Mutating a minibinder against a putative glycosyltransferase

The target was a putative glycosyltransferase from Enterobacteriaceae.

Target sequence: MNRDKVTVLLPVYNCESYVDECIKSIRDQTYKNLEILIINDGSNDGSEHIILKHAKQDERIIYIHQPNRGLIETLNYGLDIATGKYIARIDADDVCLPNRIESQYLHMEATKADICGGNYYEINDSGDIIRKRFVPFDRVCMELSLVSRVPFAHPTVMFRNSFLIENNVRYRKNANVYAEDLELWCRLKNLGASFSNTKDFLIKYRVLNTSLSRLNKQKIFFDSMRFTTEYYIKHHEYLLGLLLNEGMAASLNPEEEEIVLSFIYKEILFKHNLSILYLLRKFKFKQAIKSLLRELKHYKYRKVIIGVTSESIL

Starting minibinder: MSEEDYKLYKDFGRKLAKELEKSDNLEEVIDKAEELFEEINEEKGGNATEEDFLKFLEFFIEFVKEQ

The two are predicted to dock like this:
């Protein structure tokens, strides 16, 4: 039974090869009360023709064309005009699984979360499934996640619209923010948002062989290092208390294991907290070593960030 | 901790830190770490414990921090 309207927000830029399948997957959702908001960010390929064909066949589609403004401004415009109780994002090169919106709607209603995501498949250019990807589910692991990574696959997220409106939340409108989702998650958490993931598989995420420029990859990496390190510095005492007092699920998925291990190693490396080494007993030797070596690979970069951040916060 | 254990963990922590510094392939360093911990297990007569693992990690971490 469909009670509340859900906005599906679909930004499109030059995605003629994939957008038809994406839109069809949204139209065919088991949840029917949709506002399908498609914003064409100035495409110069066949994307518009494909979108208009779908819009002619489905009155739930609201098509908006704009001059190219980039992803952040396009998403923010979509948030400004969305009218659903919840707003689900999808990328034009991805495919929603049939029950995605219903699964997330029911989960958000049951948990009262402000932000929800879930598990996903990775697919190749041709659409073949190549891997299953698991997101953190355990509550403590979700709280810890932002010290090292995003807790959501961004194309799986559903927002509670009222939380965004009441807190005036938008993506950062600064040209120098390259890890826009991570910045948003950190800010939402600082505003008191409740995060929760469903265990359901929600989308097929397309992994394309097109490469980002080396400079853009470096900028995203540097932003991610900065945001996660700043989050760690601000919250590490609270997060340590949460881990020690509430504990974590007896069985963790690999993503959750990496989140916990990354936090433990940050406490050891940057706060010299050897008293928590015993927590490593929960993990297999290979996993614990792998996580440590990953943490050490970026140790010097994080140490510099900690020094600069500590001086700025005084 | 015994002087023999201290020397053992120090030597293997140093070896692993050296491998981490030289290698661009993290899987090779992981394989080396498993190999080194198995050498600790052999020195312990096949009786290495979780405490031996934690001591090995502690010394390895200290070496990396001082680089």
């Amino acid at each position: 039974m469909n009670r509340d309207k859900v906005t599906v927000l679909l930004p499109v830029y030059n995605c003629e090869s994939y957008v038809d399948e994406c839109i069809k997957s949204i139209r065919d959702q088991t949840y029917k009360n949709l506002e399908i908001l498609i914003i064409n960010d100035g495409s110069n390929d066949g994307s518009e023709h494909i979108i208009l064909k779908h819009a002619k066949q489905d009155e739930r589609i609201i098509y908006i064309h704009q001059p190219n403004r980039g992803l952040i401004e396009t998403l923010n415009y979509g948030l400004d005009i969305a009218t659903g109780k919840y707003i689900a994002r999808i990328d034009a090169d991805d495919v929603c699984l049939p029950n995605r919106i219903e699964s997330q709607y029911l989960h958000m209603e049951a948990t009262k979360a402000d932000i929800c995501g879930g598990n996903y498949y990775e697919i190749n250019d041709s659409g073949d499934i190549i891997r299953k990807r698991f997101v953190p589910f355990d509550r403590v692991c979700m709280e810890l996640s932002l010290v090292s990574r995003v807790p959501f696959a961004h194309p799986t997220v559903m927002f509670r619209n009222s939380f965004l409106i009441e807190n005036n939340v938008r993506y950062r409108k600064n040209a120098n923010v390259y890890a826009e989702d991570l910045e948003l998650w950190c800010r939402l958490k600082n505003l008191g948002a409740s995060f929760s993931n469903t265990k359901d598989f929600l989308i097929k995420y397309r992994v394309l062989n097109t490469s980002l420029s080396r400079l853009n990859k470096q900028k995203i990496f540097f932003d991610s290092m900065r945001f996660t390190t700043e989050y760690y510095i601000k919250h590490h005492e609270y997060l340590l208390g949460l881990l020690l007092n509430e504990g974590m699920a007896a069985s963790l998925n690999p993503e959750e294991e990496e989140i916990v291990l990354s936090f433990i190693y940050k406490e050891i490396l940057f706060k010299h907290n050897l008293s928590i080494l015993y927590l490593l007993r929960k993990f297999k030797f290979k996993q614990a070593i792998k996580s440590l070596l990953r943490e050490l690979k970026h140790y010097k970069y994080r140490k510099v960030i900690i020094g600069v951040t500590s001086e700025s916060i005084l | 901790m015994s002087e023999e254990d201290y020397k053992l963990y120090k030597d293997f922590g140093r070896k692993l830190a050296k491998e981490l510094e030289k290698s661009d392939n993290l899987e090779e360093v992981i394989d080396k770490a498993e190999e080194l911990f198995e050498e600790i297990n052999e020195e312990k007569g096949g009786n290495a414990t979780e405490e031996d693992f934690l001591k090995f990690l502690e010394f390895f971490i200290e070496f990396v921090k001082e680089q």

All structures and outcomes below are unverified predictions from a structural model, not measurements.

Step 1. Note on I61T: predicted binding went down. Ile61, in the binder's third helix, had rested against target Leu292, and with threonine there the model found no reliable pose. The smaller, more polar side chain probably made a poor partner for leucine. The starting design remained the incumbent.

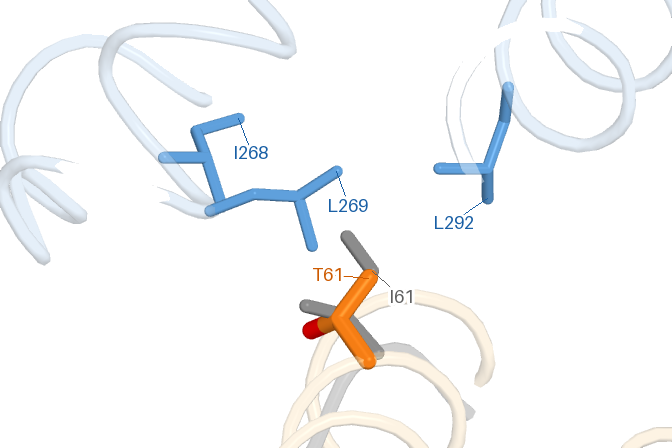
I61T near target Ile268, Leu269 and Leu292, with the old side chain in gray, the new one in orange and target residues in blue. Only one of the repeated predictions is pictured each time, with dashes for its possible hydrogen bonds; the text follows the consensus of the predictions, so the two can differ.

Step 2. Introduced into the incumbent, I30A/L54I produced a predicted gain in binding. In the binder's second helix, Ala30 kept the isoleucine's contacts with target Lys286 and Lys290 but gave up Leu293. In the third, Ile54 still touched target Leu277 but no longer Leu280. Salt bridges appeared from binder Asp24 to target Lys297 and from binder Glu27 to Lys286 and Lys290. These may have outweighed the lost packing, though neither mutation could be credited alone. Both were carried forward.

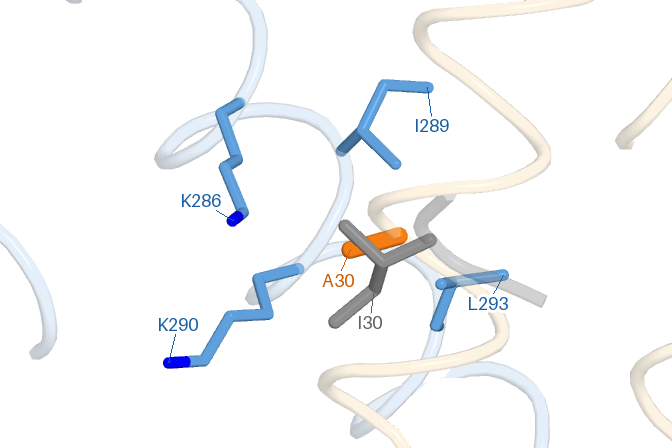
I30A beside target Lys286, Ile289, Lys290 and Leu293.

Step 3. Modeling suggested that, upon A30M, the binder lost affinity. Methionine reached beyond the target lysines to Ile289 and Leu293, but binder Glu27 and Asp31 lost their salt bridges to Lys286, and binder Ala33 came away from Ile289. The long side chain may have disturbed the fit of its neighbors. Ala30 stayed.

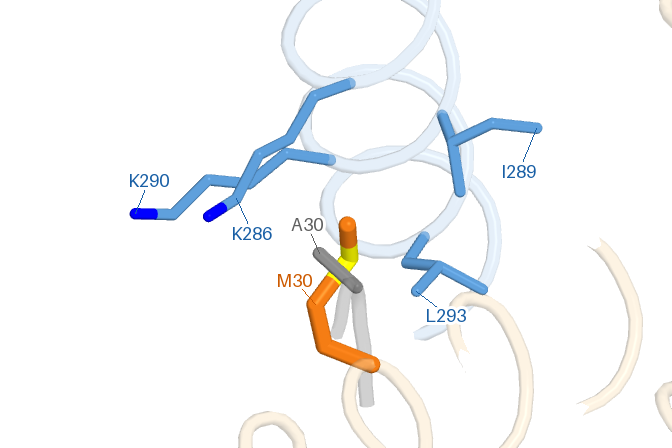
A30M beside target Lys286, Ile289, Lys290 and Leu293.

Step 4. Under V29Y, predicted affinity moved downward. Val29, in the binder's second helix, had lain against target Leu293, and the variant could not be placed with confidence. A large ring with a polar tip probably did not fit the space valine had filled, and it was dropped.

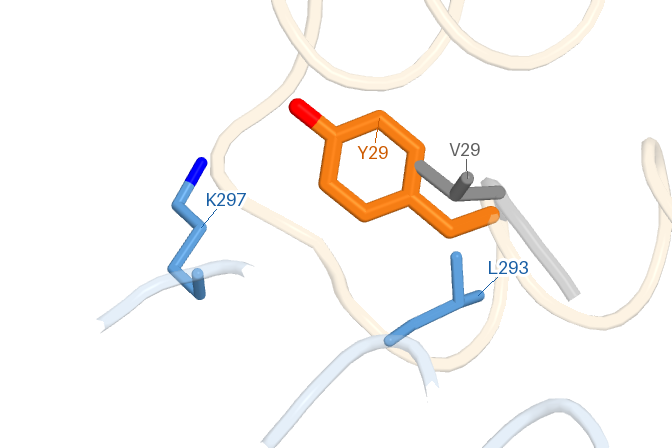
V29Y, laid onto the earlier design's pose, with target Leu293 and Lys297.

Step 5. The predicted effect of D24W/L57Y on binding, judged against the incumbent, was a reduction. In a binder loop, Trp24 traded the aspartate's salt bridge with target Lys297 for contact with Leu293. In the third helix, Leu57 had only grazed the target, whereas Tyr57 pressed against its Leu277, Leu280, Phe285 and Ile289. Among other shifts, binder Ser23 lost a backbone hydrogen bond to Lys297 and binder Phe60 left target Leu296. The added packing apparently did not cover these losses, and neither mutation was kept.

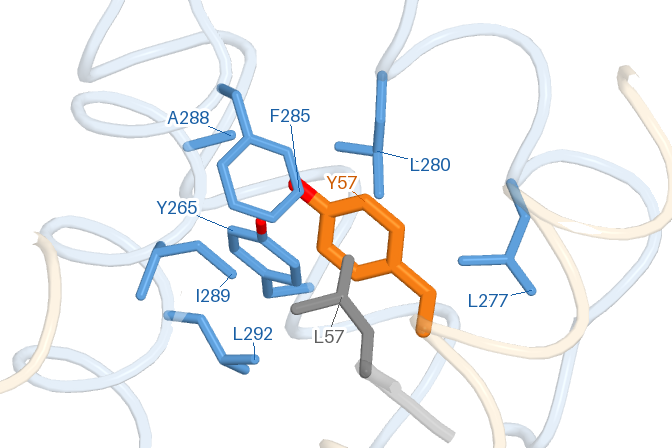
L57Y among target Tyr265, Leu277, Leu280, Phe285, Ala288, Ile289 and Leu292.

Step 6. In terms of binding, A30W presumably made the binder inferior to the incumbent. Alanine had sat against target Lys286 and Lys290, while tryptophan left the pose uncertain. Its rigid indole was probably too large for the site, and alanine was retained.

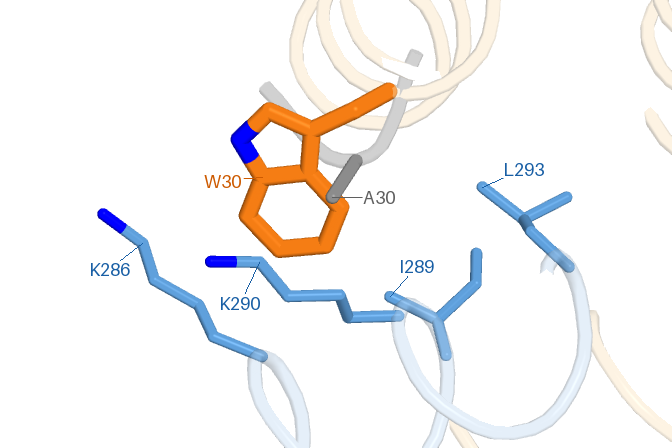
A30W beside target Lys286, Ile289, Lys290 and Leu293.

Step 7. Note on A30L: predicted binding stayed about the same. Leucine kept contact with target Lys286 and Lys290 and added Ile289, while binder Glu27 and Asp31 lost their salt bridges to Lys286. Methionine had broken the same bridges, so their loss alone could not explain its result. Leucine, which spared the contact made by binder Ala33, may simply have fitted better than methionine. The incumbent stood.

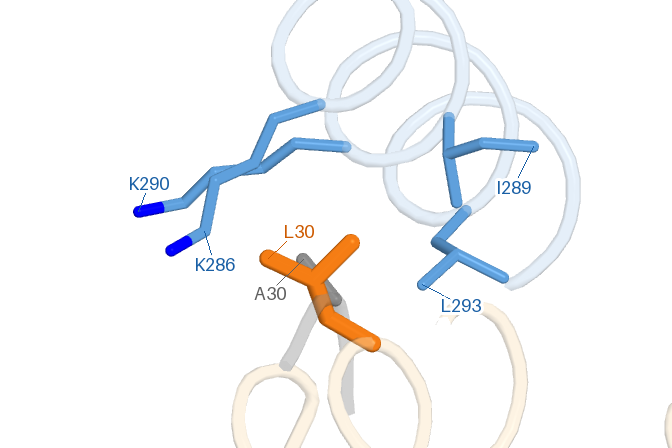
A30L beside target Lys286, Ile289, Lys290 and Leu293.

Step 8. Introduced into the incumbent, Y9L produced a gain in computed binding. Neither tyrosine nor leucine at this position in the binder's first helix touched the target consistently, and binder Ser23 and Asp24 lost their polar links to target Lys297. The contacts did not explain the gain, though better packing within the binder was one possibility. Y9L was carried forward.

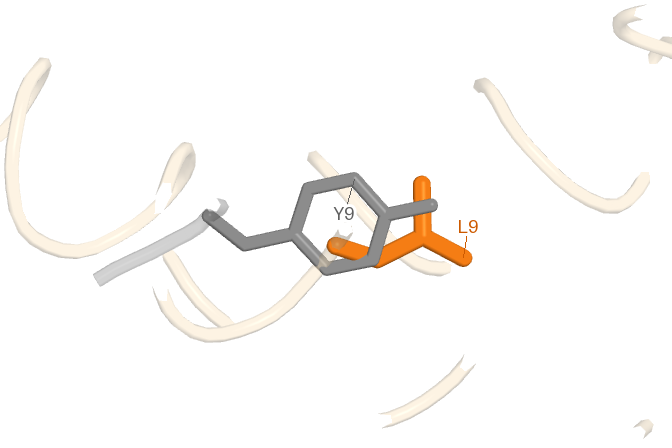
Y9L, with no target residue close enough to be drawn.

Step 9. Modeling suggested that, upon D31E, the binder lost a great deal of affinity. Glu31, in the binder's second helix, formed a salt bridge with target Lys286 just as aspartate had, and binder Phe56 gained contact with target Phe285 and Ile289. Nothing in these contacts accounted for the drop, but keeping the charge was evidently not enough. Asp31 stayed.

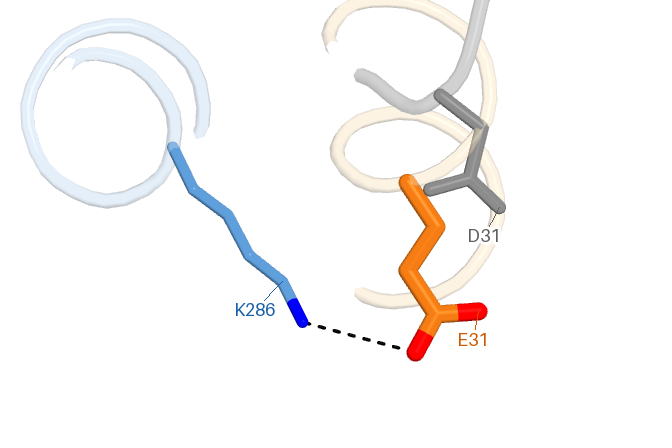
D31E with target Lys286.

Step 10. Under A33L, predicted affinity moved sharply downward. Ala33, in the binder's second helix, had sat against target Ile289, and leucine gave no dependable pose. Where a methyl group already reaches the target, a larger side chain probably holds the helices apart. The mutation was discarded.

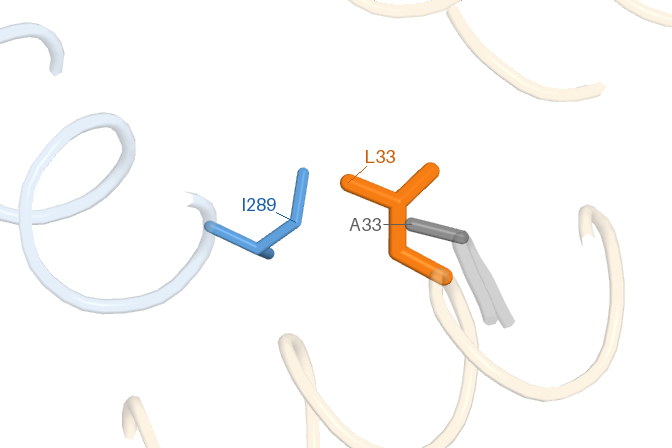
A33L with target Ile289.

Step 11. The predicted effect of D31L on binding was a large reduction. Leucine could not replace the binder aspartate's salt bridge to target Lys286, and the model settled on no convincing pose. Since glutamate had also fared badly, the position seemed to need aspartate's short length as well as its charge. The incumbent was unchanged.

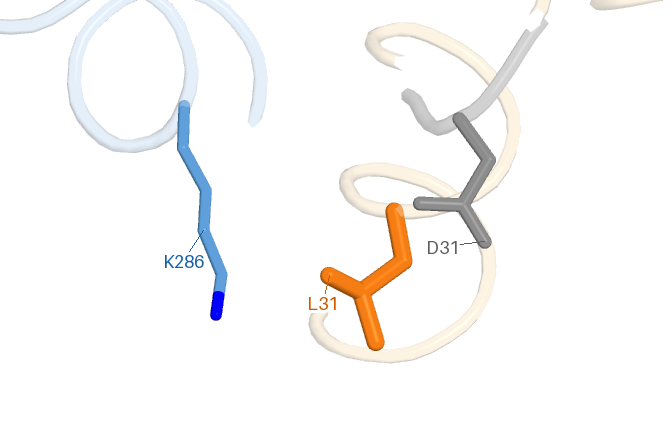
D31L with target Lys286.

Step 12. In terms of binding, L20I presumably made the binder far inferior to the incumbent. Leu20, in the binder's first helix, had leaned on target Leu293 and Leu296, but the isoleucine variant had no trustworthy pose. Isoleucine is similarly hydrophobic but branches closer to the backbone, so shape was the likely problem. It was not kept.

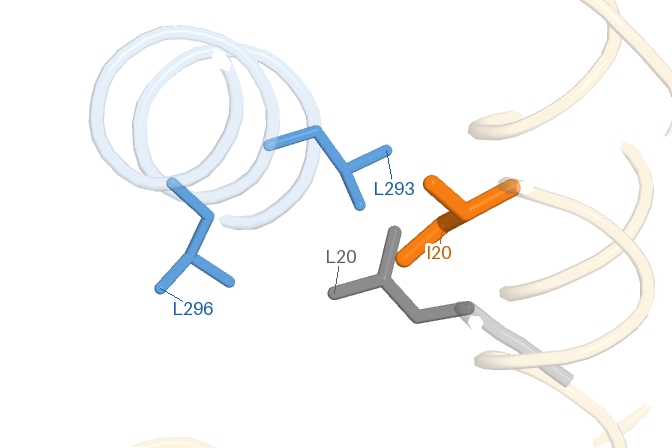
L20I with target Leu293 and Leu296.

Step 13. Note on E34Q: predicted binding went down steeply. Glu34, in the binder's second helix, had lain against target Phe285 and Lys286, whereas glutamine touched only Phe285. Binder Leu26 and Ala33 also lost contact with target Leu293 and Ile289, respectively, although binder Asp24 regained its salt bridge to target Lys297. The negative charge may have helped seat this helix beside Lys286. Glu34 stayed.

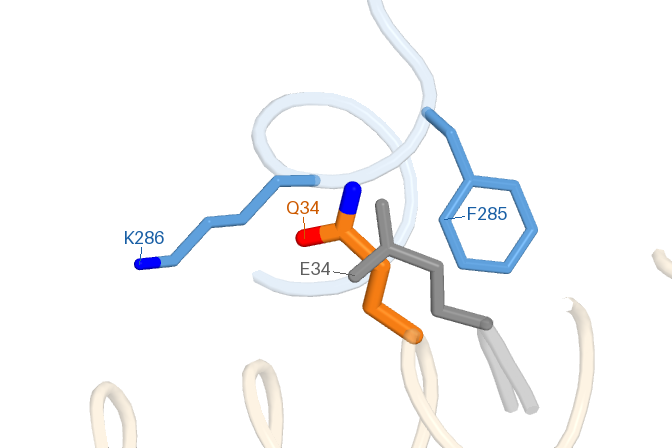
E34Q with target Phe285 and Lys286.

Step 14. Introduced into the incumbent, L20F produced a predicted gain in binding. Binder Phe20 met the same target residues as leucine had, Leu293 and Leu296. Its broad ring may have covered them more fully while avoiding isoleucine's branch near the backbone. This variant became the incumbent.

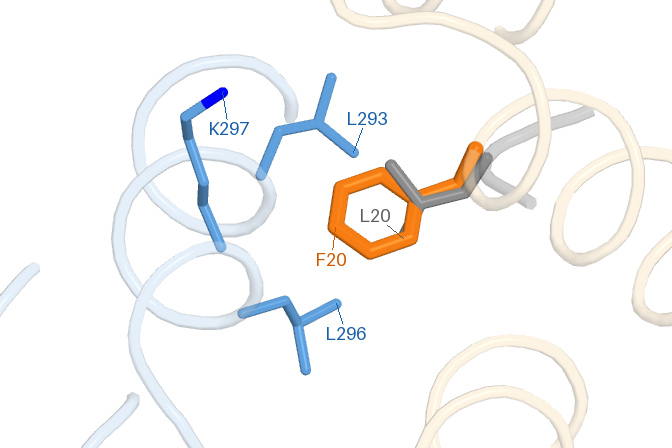
L20F with target Leu293, Leu296 and Lys297.

Step 15. Modeling suggested that, upon L26E, the binder roughly retained its affinity. Leu26, in the binder's second helix, had touched target Leu293 and Arg294. Glutamate gave up Leu293 but formed a salt bridge with Arg294, while binder Ala33 and Lys65 picked up packing against target Phe285 and Leu269, respectively. The exchange seemed about even, and the incumbent stood.

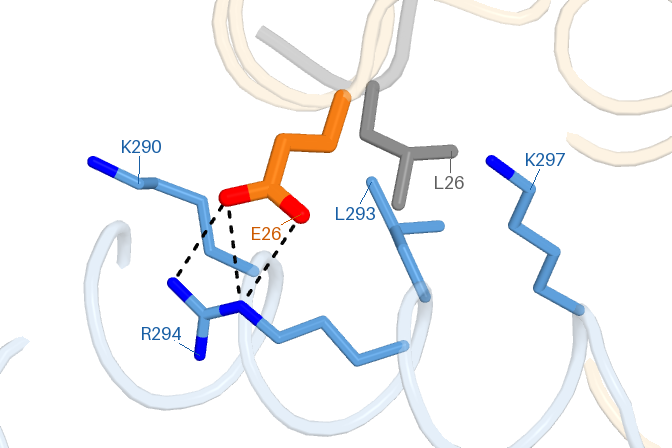
L26E near target Lys290, Leu293, Arg294 and Lys297.

Step 16. Under D24W/A30F, computed affinity moved far downward. Binder Asp24 had only brushed target Lys297, and Trp24 made no lasting contact. Binder Phe30 added target Ile289 to alanine's contacts, but binder Glu27 lost its salt bridges to target Lys286 and Lys290, and binder Asp31 its bridge to Lys286. Gains elsewhere, including a bridge from binder Glu34 to Lys286, did not compensate. Crowding at position 30 was plausible, but the mutations' effects could not be separated. Both were dropped.

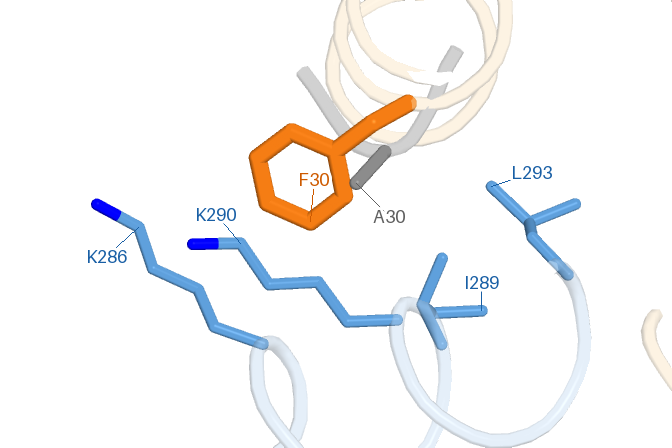
A30F beside target Lys286, Ile289, Lys290 and Leu293.

Step 17. The predicted effect of N25D on binding was roughly neutral. Neither asparagine nor aspartate at this binder loop position engaged the target steadily, so the added charge probably had no partner. Asn25 was retained.

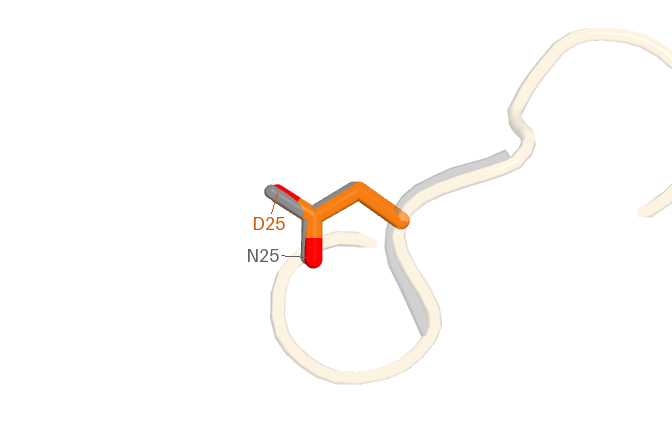
N25D, with no target residue close enough to be drawn.

The best design overall came from step 14 and carried Y9L/L20F/I30A/L54I. It had a confidently modeled interface and was predicted to bind far better than the starting design.

Final sequence: MSEEDYKLLKDFGRKLAKEFEKSDNLEEVADKAEELFEEINEEKGGNATEEDFIKFLEFFIEFVKEQ

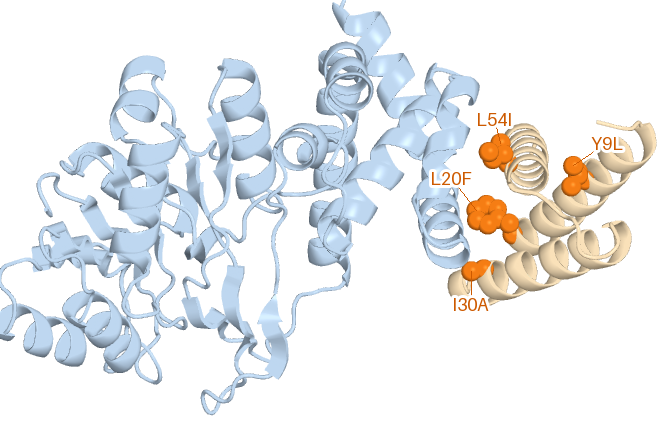
The final complex, with the target in pale blue, the binder in pale orange and side chains that differ from the start as orange spheres.

For this target, the predictions favored hydrophobic cover over its helical residues Phe285, Ile289, Leu292, Leu293 and Leu296. Binder Phe20, Val29, Ala33, Phe37, Phe53, Leu57, Phe60, Ile61 and Val64 supplied it, with Ile54 against target Leu277. Shape mattered: position 20 preferred phenylalanine to leucine and disfavored isoleucine, 29 and 33 did better with their small side chains, and 61 did better with isoleucine than threonine. At binder position 30, alanine and leucine did about equally well.

Beside that surface, the predictions favored acidic binder residues facing target Lys286 and Lys290: Glu27, and especially aspartate at 31 and glutamate at 34. Further contacts, not tested by mutation, joined binder Glu50 to target Arg281 and binder Lys65 to target His272 and the Leu269 backbone. Binder position 26 accepted either leucine or a glutamate paired with target Arg294, and leucine was preferred to tyrosine at position 9, away from the interface. The changes to avoid, by these predictions, were added bulk at 29 or 33, methionine or large rings at 30, and even conservative replacements of Asp31 or Glu34.